Client: The target is 3,4-dihydroxy-2-butanone 4-phosphate synthase.

Target sequence: MNQTLLSEFGNPAERVERALDALRHGRGVLVLDDEDRENEGDMIFSAENMTVEQMALTIRHGSGIVCLCLTEERRQQLELPMMVEKNSSHYQTAFTVTIEAAEGVTTGVSAADRLTTIRAAIADNAKPSDLNRPGHVFPLRAQPGGVLTRGGHTEATVDLMTLAGLKPSGVLCELTNDDGSMAHAPEVIAFAKQHDMPVLTIEDLVAYRVAAERKAS

Starting binder: MSLFEAIFEVFELFLEDHGFSQYLPEHRELVKKYNEGDEDALEKILELFTEVAEKFMPRYNKEKKNR

A model of the two together, with the target as the first chain:
Amino acid sequence: MNQTLLSEFGNPAERVERALDALRHGRGVLVLDDEDRENEGDMIFSAENMTVEQMALTIRHGSGIVCLCLTEERRQQLELPMMVEKNSSHYQTAFTVTIEAAEGVTTGVSAADRLTTIRAAIADNAKPSDLNRPGHVFPLRAQPGGVLTRGGHTEATVDLMTLAGLKPSGVLCELTNDDGSMAHAPEVIAFAKQHDMPVLTIEDLVAYRVAAERKAS
Amino acid sequence: MSLFEAIFEVFELFLEDHGFSQYLPEHRELVKKYNEGDEDALEKILELFTEVAEKFMPRYNKEKKNR
Repeated sequence: MNQTLLSEFGNPAERVERALDALRHGRGVLVLDDEDRENEGDMIFSAENMTVEQMALTIRHGSGIVCLCLTEERRQQLELPMMVEKNSSHYQTAFTVTIEAAEGVTTGVSAADRLTTIRAAIADNAKPSDLNRPGHVFPLRAQPGGVLTRGGHTEATVDLMTLAGLKPSGVLCELTNDDGSMAHAPEVIAFAKQHDMPVLTIEDLVAYRVAAERKAS
Repeated sequence: MSLFEAIFEVFELFLEDHGFSQYLPEHRELVKKYNEGDEDALEKILELFTEVAEKFMPRYNKEKKNR
């Protein structure tokens, strides 16, 4: 049913193009996974362009776990250990240890403090000593190959930033309802309309990449 | 699966893999309370992770030579 509910956001290719345009202009997007899985949506923002106001929106309407999606190269640059070497969890979600900016934060939990941490982590010349471990930002390592290798929100986040021509790091947080339950496609769509955010699916992004890479080959 | 459920599962593996199994009963009890709707359980799980990660990082840094 997600594809029927999403027709007002364009066809699959148009949904991706509108999301890339929004990200280039500093707006957030909502990404839904496949309807036969969790049927959940994540708020996703460019890490380099995210504002304090957008972080506050995310904290207010999301799960409270604010994730920073990173490439393997960035993870190695920051020397962030994976929480587990042999990940046997159900979806093999690639959490590293958590992070906090070494300087410029108070408790680490406010919207401003979480953005300070994110900005420290994505700086071109970021060093491991710029971050304390642990902290209140949850890095996720995107699988090399992106959504074509693993069809998760982590990979989608990094792929979207790359396709948009932005630093390949993004912030994601799951959208929740006021009662704390996870928002599903109807609630995600209502939120997107209220906040003028585009909506796309991971399947849309897979198809977009397959099409684009055929032309380049 | 929500990011809450994913981090709880990965944290359990972290405890087992890195010699922190003494924290498993507390972690499992907190996850149970979270699943039962205890409003404070999530923060306590994150506090437990913070405590264990603070013990883990010095060992990891000492054992790894990625300069």

Consultant: All structures and outcomes here are computed predictions, untested by experiment.

Client: What does p.Met57Leu do in the binder's third helix?

Consultant: Predicted binding is reduced. Met57 lies against the target's Pro81, Val97 and Arg133, which a shorter, branched leucine may struggle to span. The mutant cannot be placed reliably, so its contacts are unknown.

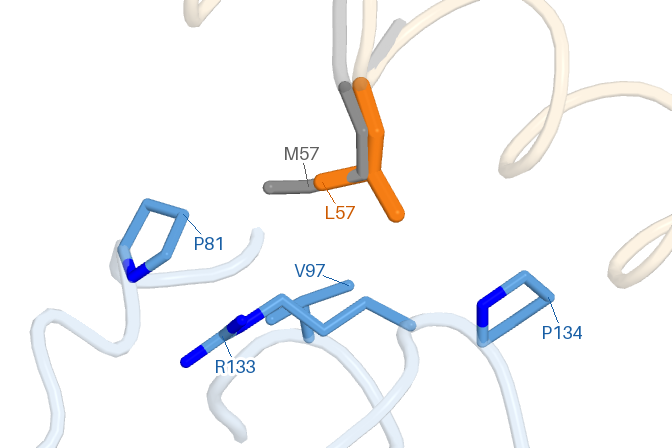
The p.Met57Leu site, with the old side chain gray, the new one orange, and target Pro81, Val97, Arg133 and Pro134 blue. Throughout, dashed lines are the polar contacts of just the one model drawn; the text goes by what most predictions agree on, which may be fewer bonds.

Client: And p.Ile7Leu, in the first helix?

Consultant: Predicted binding is essentially unchanged. Both isomers touch the target's Met83, Phe95 and Phe138, a hydrophobic patch that seems to accept either shape. Ile7 stays.

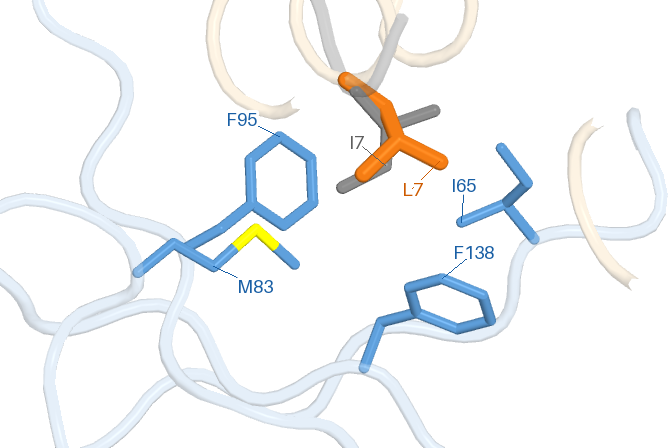
The p.Ile7Leu site with target Ile65, Met83, Phe95 and Phe138.

Client: What about p.Glu9His, on the same helix?

Consultant: It scores far below the start. Glu9 rests against target Ser89 and His90 and hydrogen-bonds to the His90 backbone. Histidine may be unable to reproduce that bond, though the mutant's placement is too uncertain to tell.

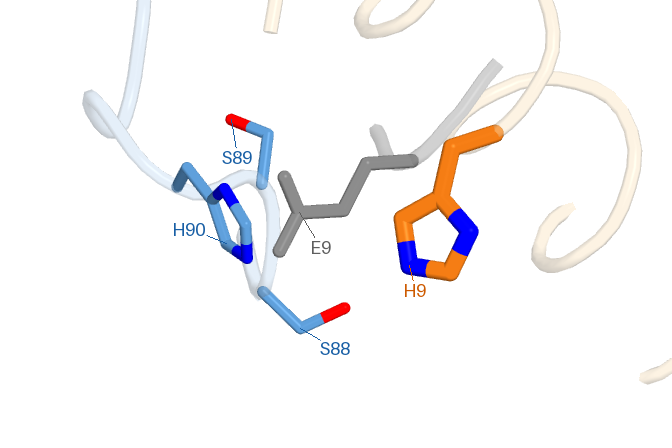
The p.Glu9His site with target Ser88, Ser89 and His90.

Client: How does p.Ser2His fare in the binder's opening loop?

Consultant: It is predicted to bind worse. Ser2 sits against target Met182, where a ring may be too bulky, but no dependable bound structure is available to show this.

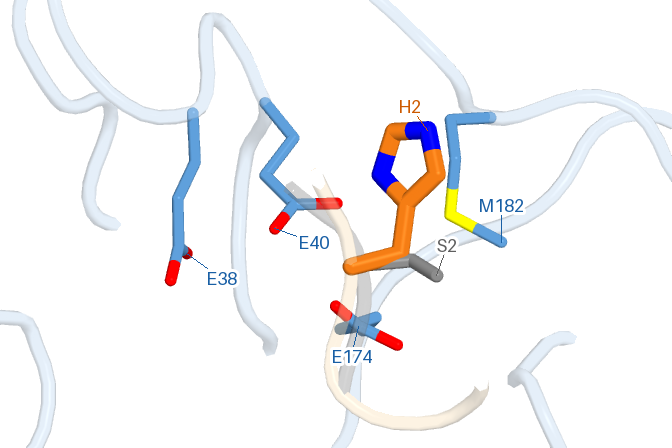
The p.Ser2His site with target Glu38, Glu40, Glu174 and Met182.

Client: And p.Phe4Val, early in the first helix?

Consultant: Predicted binding is greatly improved, making this the best design so far. Phe4 touches target Ser63 and Ile65; valine keeps Ile65 and adds a backbone hydrogen bond to target Glu174. Binder Leu3, Ile7 and Phe11 gain contacts with target Phe95, Ile65 and Met83 respectively, while binder Phe56 leaves target Pro81. The smaller side chain probably lets the helix settle closer.

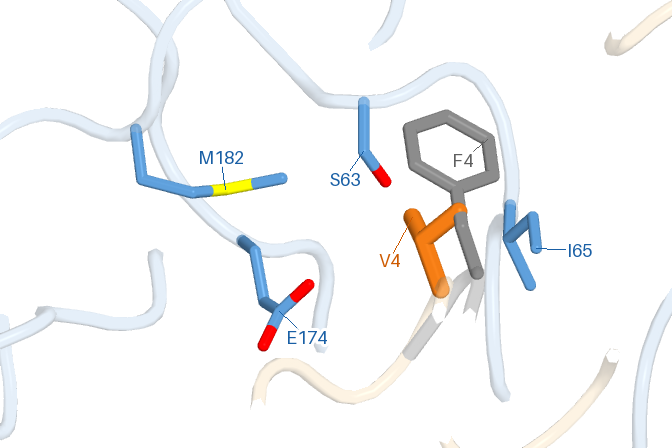
The p.Phe4Val site with target Ser63, Ile65, Glu174 and Met182.

Client: With Val4 carried forward, what does p.Phe14Tyr do?

Consultant: Predicted binding is sharply reduced. Either ring meets target Met83 from the first helix, but binder Val4 and Ile7 lose target Ile65, and binder Phe49 loses target Thr98. The hydroxyl may shift the binder in a way that new contacts elsewhere cannot offset.

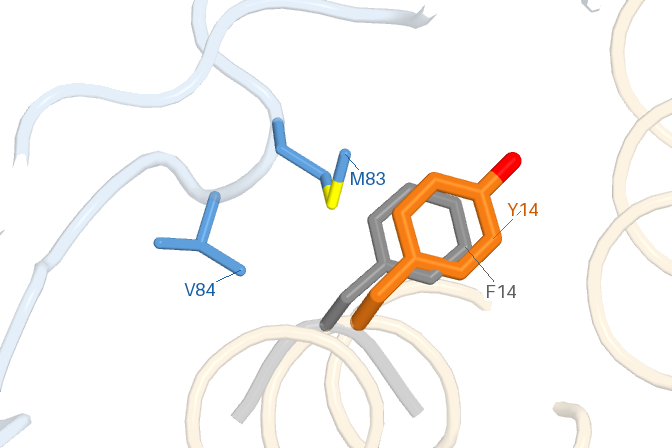
The p.Phe14Tyr site with target Met83 and Val84.

Client: What happens to p.Met57Leu alongside Val4?

Consultant: It scores far below the best design so far. Leucine retains target Arg133 but loses Pro81 and Val97, and binder Phe56 also slips off Val97. This suggests that methionine's flexible reach matters here.

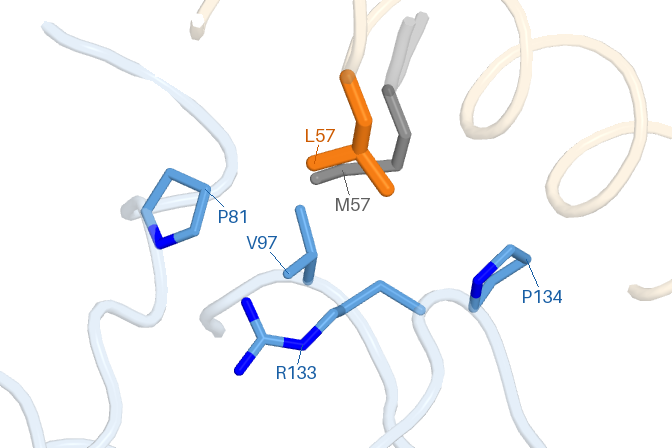
The p.Met57Leu site with target Pro81, Val97, Arg133 and Pro134.

Client: How about p.Ala6Gln, in the first helix?

Consultant: This mutant is predicted to bind better and becomes the best design so far. Alanine only grazes target Thr93 and Phe95, whereas glutamine reaches Tyr91 and hydrogen-bonds to Thr93. Its length and polar tip plausibly explain the gain, although binder Ile7 loses target Met83.

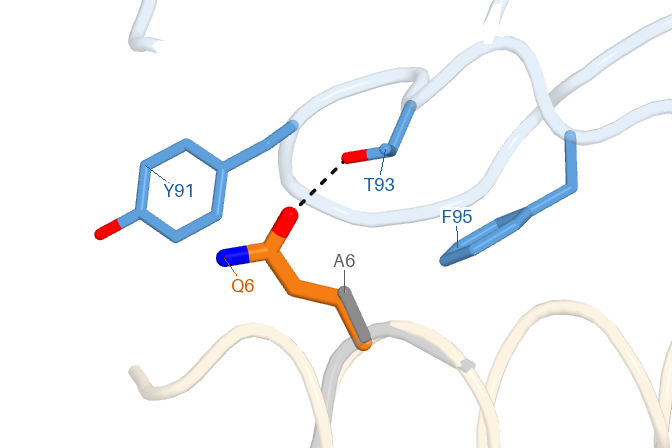
The p.Ala6Gln site with target Tyr91, Thr93 and Phe95.

Client: Keeping Gln6, what comes of p.Phe49Gly in the third helix?

Consultant: Predicted binding is about the same. Phe49 leans on target Met83 and Thr98, while glycine makes no lasting contact. The contacts do not explain why losing the ring costs so little. Phe49 stays.

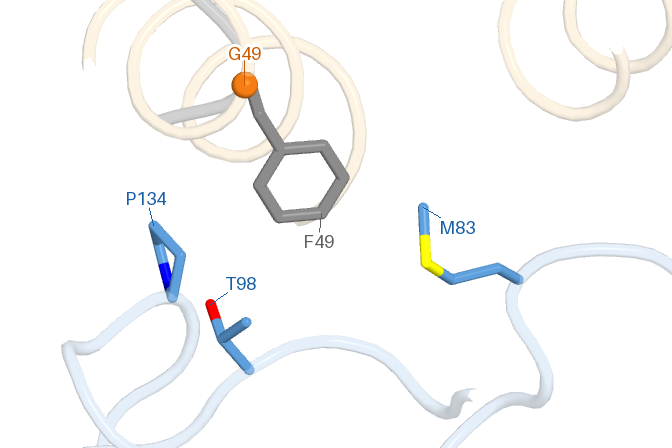
The p.Phe49Gly site with target Met83, Thr98 and Pro134.

Client: And p.Ile7Phe?

Consultant: Predicted binding is improved, so Phe7 joins the best design so far. It keeps target Phe95 and Phe138 and regains Met83, probably because the larger ring fills this hydrophobic patch more fully. Binder Val4 and Leu42 also pick up target Ser63 and Gly64 respectively.

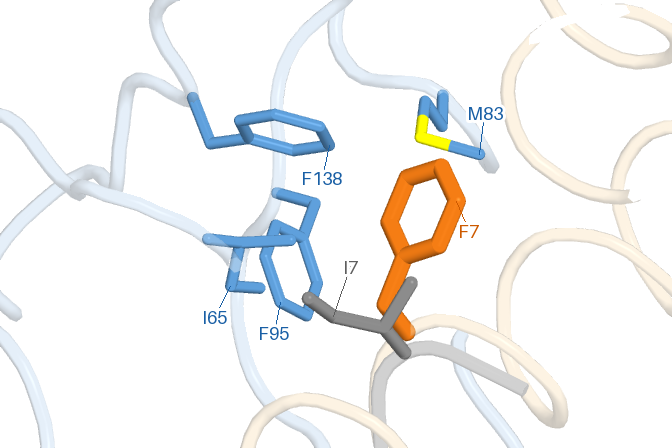
The p.Ile7Phe site with target Ile65, Met83, Phe95 and Phe138.

Client: What does p.Glu54Lys do in the third helix?

Consultant: It leaves predicted binding much as it is. Both side chains touch target Pro134, presumably through their carbon stems, so charge seems to matter little. Glu54 stays.

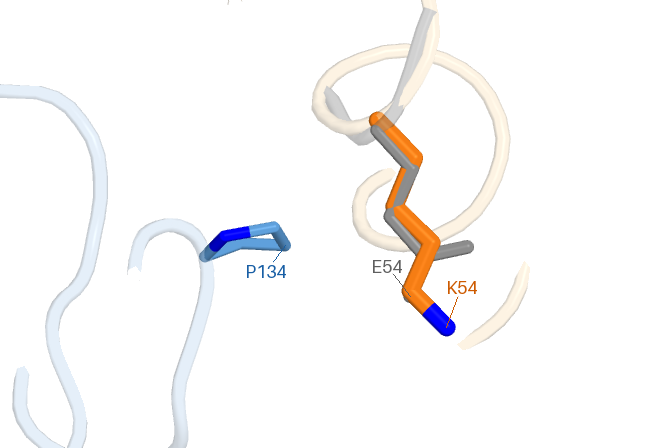
The p.Glu54Lys site with target Pro134.

Client: How does p.Gln6Arg compare?

Consultant: It scores about level with the best design so far. There, Gln6 hydrogen-bonds to target Glu38 and Thr93. Arginine lies against Tyr91 and Thr93 without those bonds and brings its positive charge near target Arg150. Gains elsewhere, including a further hydrogen bond from binder Glu9 to target His90, may compensate. Gln6 is retained.

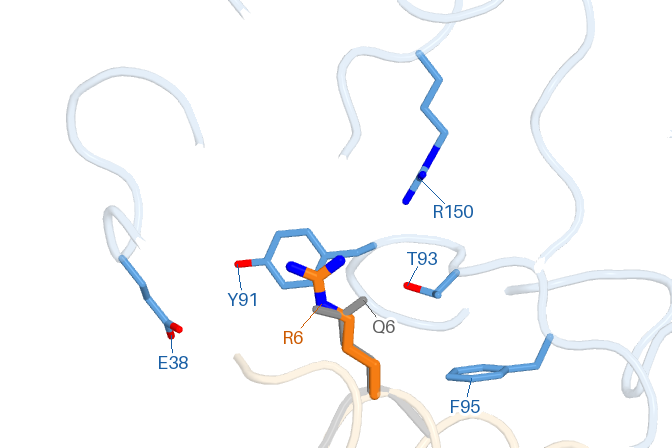
The p.Gln6Arg site with target Glu38, Tyr91, Thr93 and Arg150.

Client: And p.Glu54Arg?

Consultant: Predicted binding is effectively unchanged, and the mutation is not kept. Arginine meets target Pro134 as glutamate does, again suggesting indifference to charge.

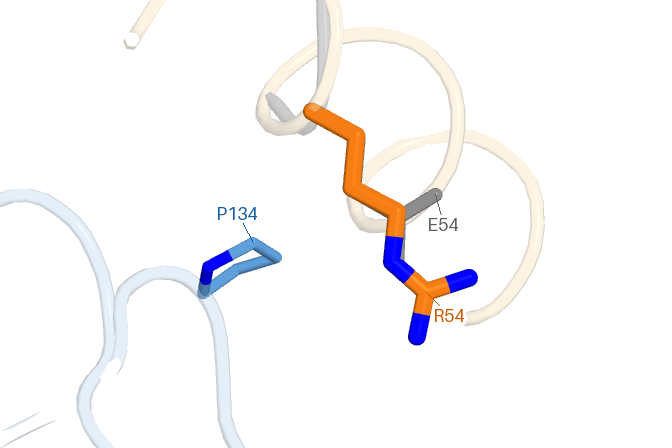
The p.Glu54Arg site with target Pro134.

Client: What about p.Asp17Thr, late in the first helix?

Consultant: The mutant is predicted to bind about equally well. Aspartate skims target Val84 and Lys86, and threonine only Val84, so the position looks peripheral. Asp17 stays.

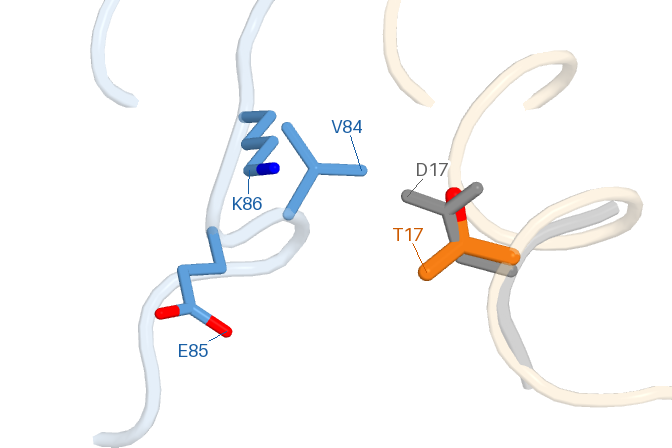
The p.Asp17Thr site with target Val84, Glu85 and Lys86.

Client: How does p.Met1Trp fare at the binder's tip?

Consultant: Predicted binding hardly moves. Tryptophan trades target His90 for Tyr91, while binder Leu3 loses target Cys67 and Phe95. The large ring seems to rearrange contacts without net benefit, and Met1 remains.

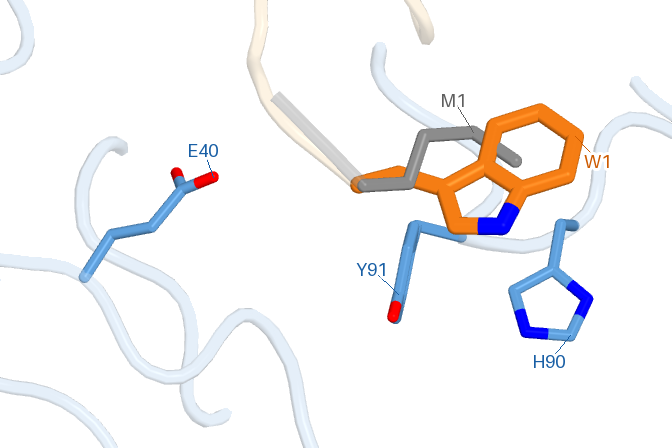
The p.Met1Trp site with target Glu40, His90 and Tyr91.

Client: And p.Phe11Tyr, midway along the first helix?

Consultant: It scores below the best design so far. Both rings only brush target Met83, so the contacts offer no explanation. The hydroxyl might sit poorly in nonpolar surroundings.

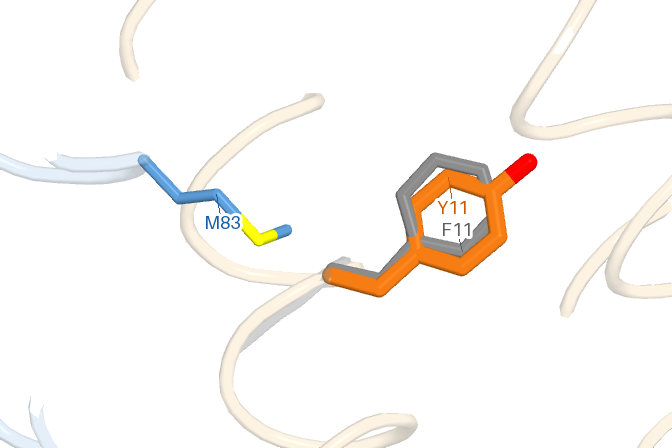
The p.Phe11Tyr site with target Met83.

Client: What does p.Leu3Met do at the start of that helix?

Consultant: Predicted binding is roughly unchanged. Methionine exchanges target Cys67 for Thr93 but keeps Phe95, Leu140 and Glu174, including the backbone hydrogen bond to Glu174. Either hydrophobic side chain appears to fit, and Leu3 stays.

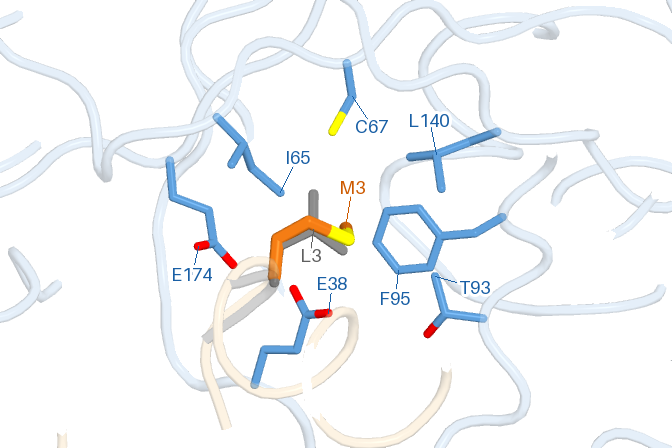
The p.Leu3Met site with target Cys67, Thr93, Phe95, Leu140 and Glu174.

Client: Which design is best overall?

Consultant: The one with p.Phe4Val+p.Ala6Gln+p.Ile7Phe, which is predicted to bind far better than the start.

Its sequence: MSLVEQFFEVFELFLEDHGFSQYLPEHRELVKKYNEGDEDALEKILELFTEVAEKFMPRYNKEKKNR

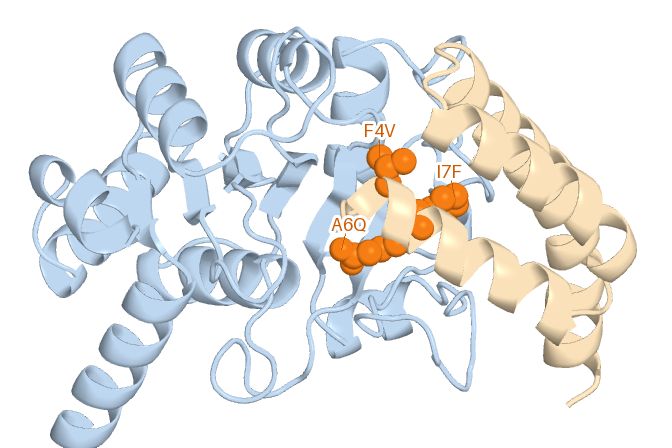
The final complex, with the target pale blue, the binder pale orange and the side chains that differ from the start as orange spheres.

Client: What does this target want from a binder?

Consultant: The predictions favor a first helix with leucine or methionine at position 3, a compact valine at 4 beside target Ile65, and phenylalanine at 7 against target Met83, Phe95 and Phe138. They also favor a long polar side chain at 6, reaching target Tyr91 and Thr93, and glutamate at 9 for the target's His90 backbone. On the third helix, they prefer methionine at 57, spanning target Pro81, Val97 and Arg133.

Binder positions 1, 17, 49 and 54 tolerate the substitutions tried. The predictions argue against histidine at 2 or 9, phenylalanine at 4, tyrosine in place of phenylalanine at 11 or 14, and leucine at 57.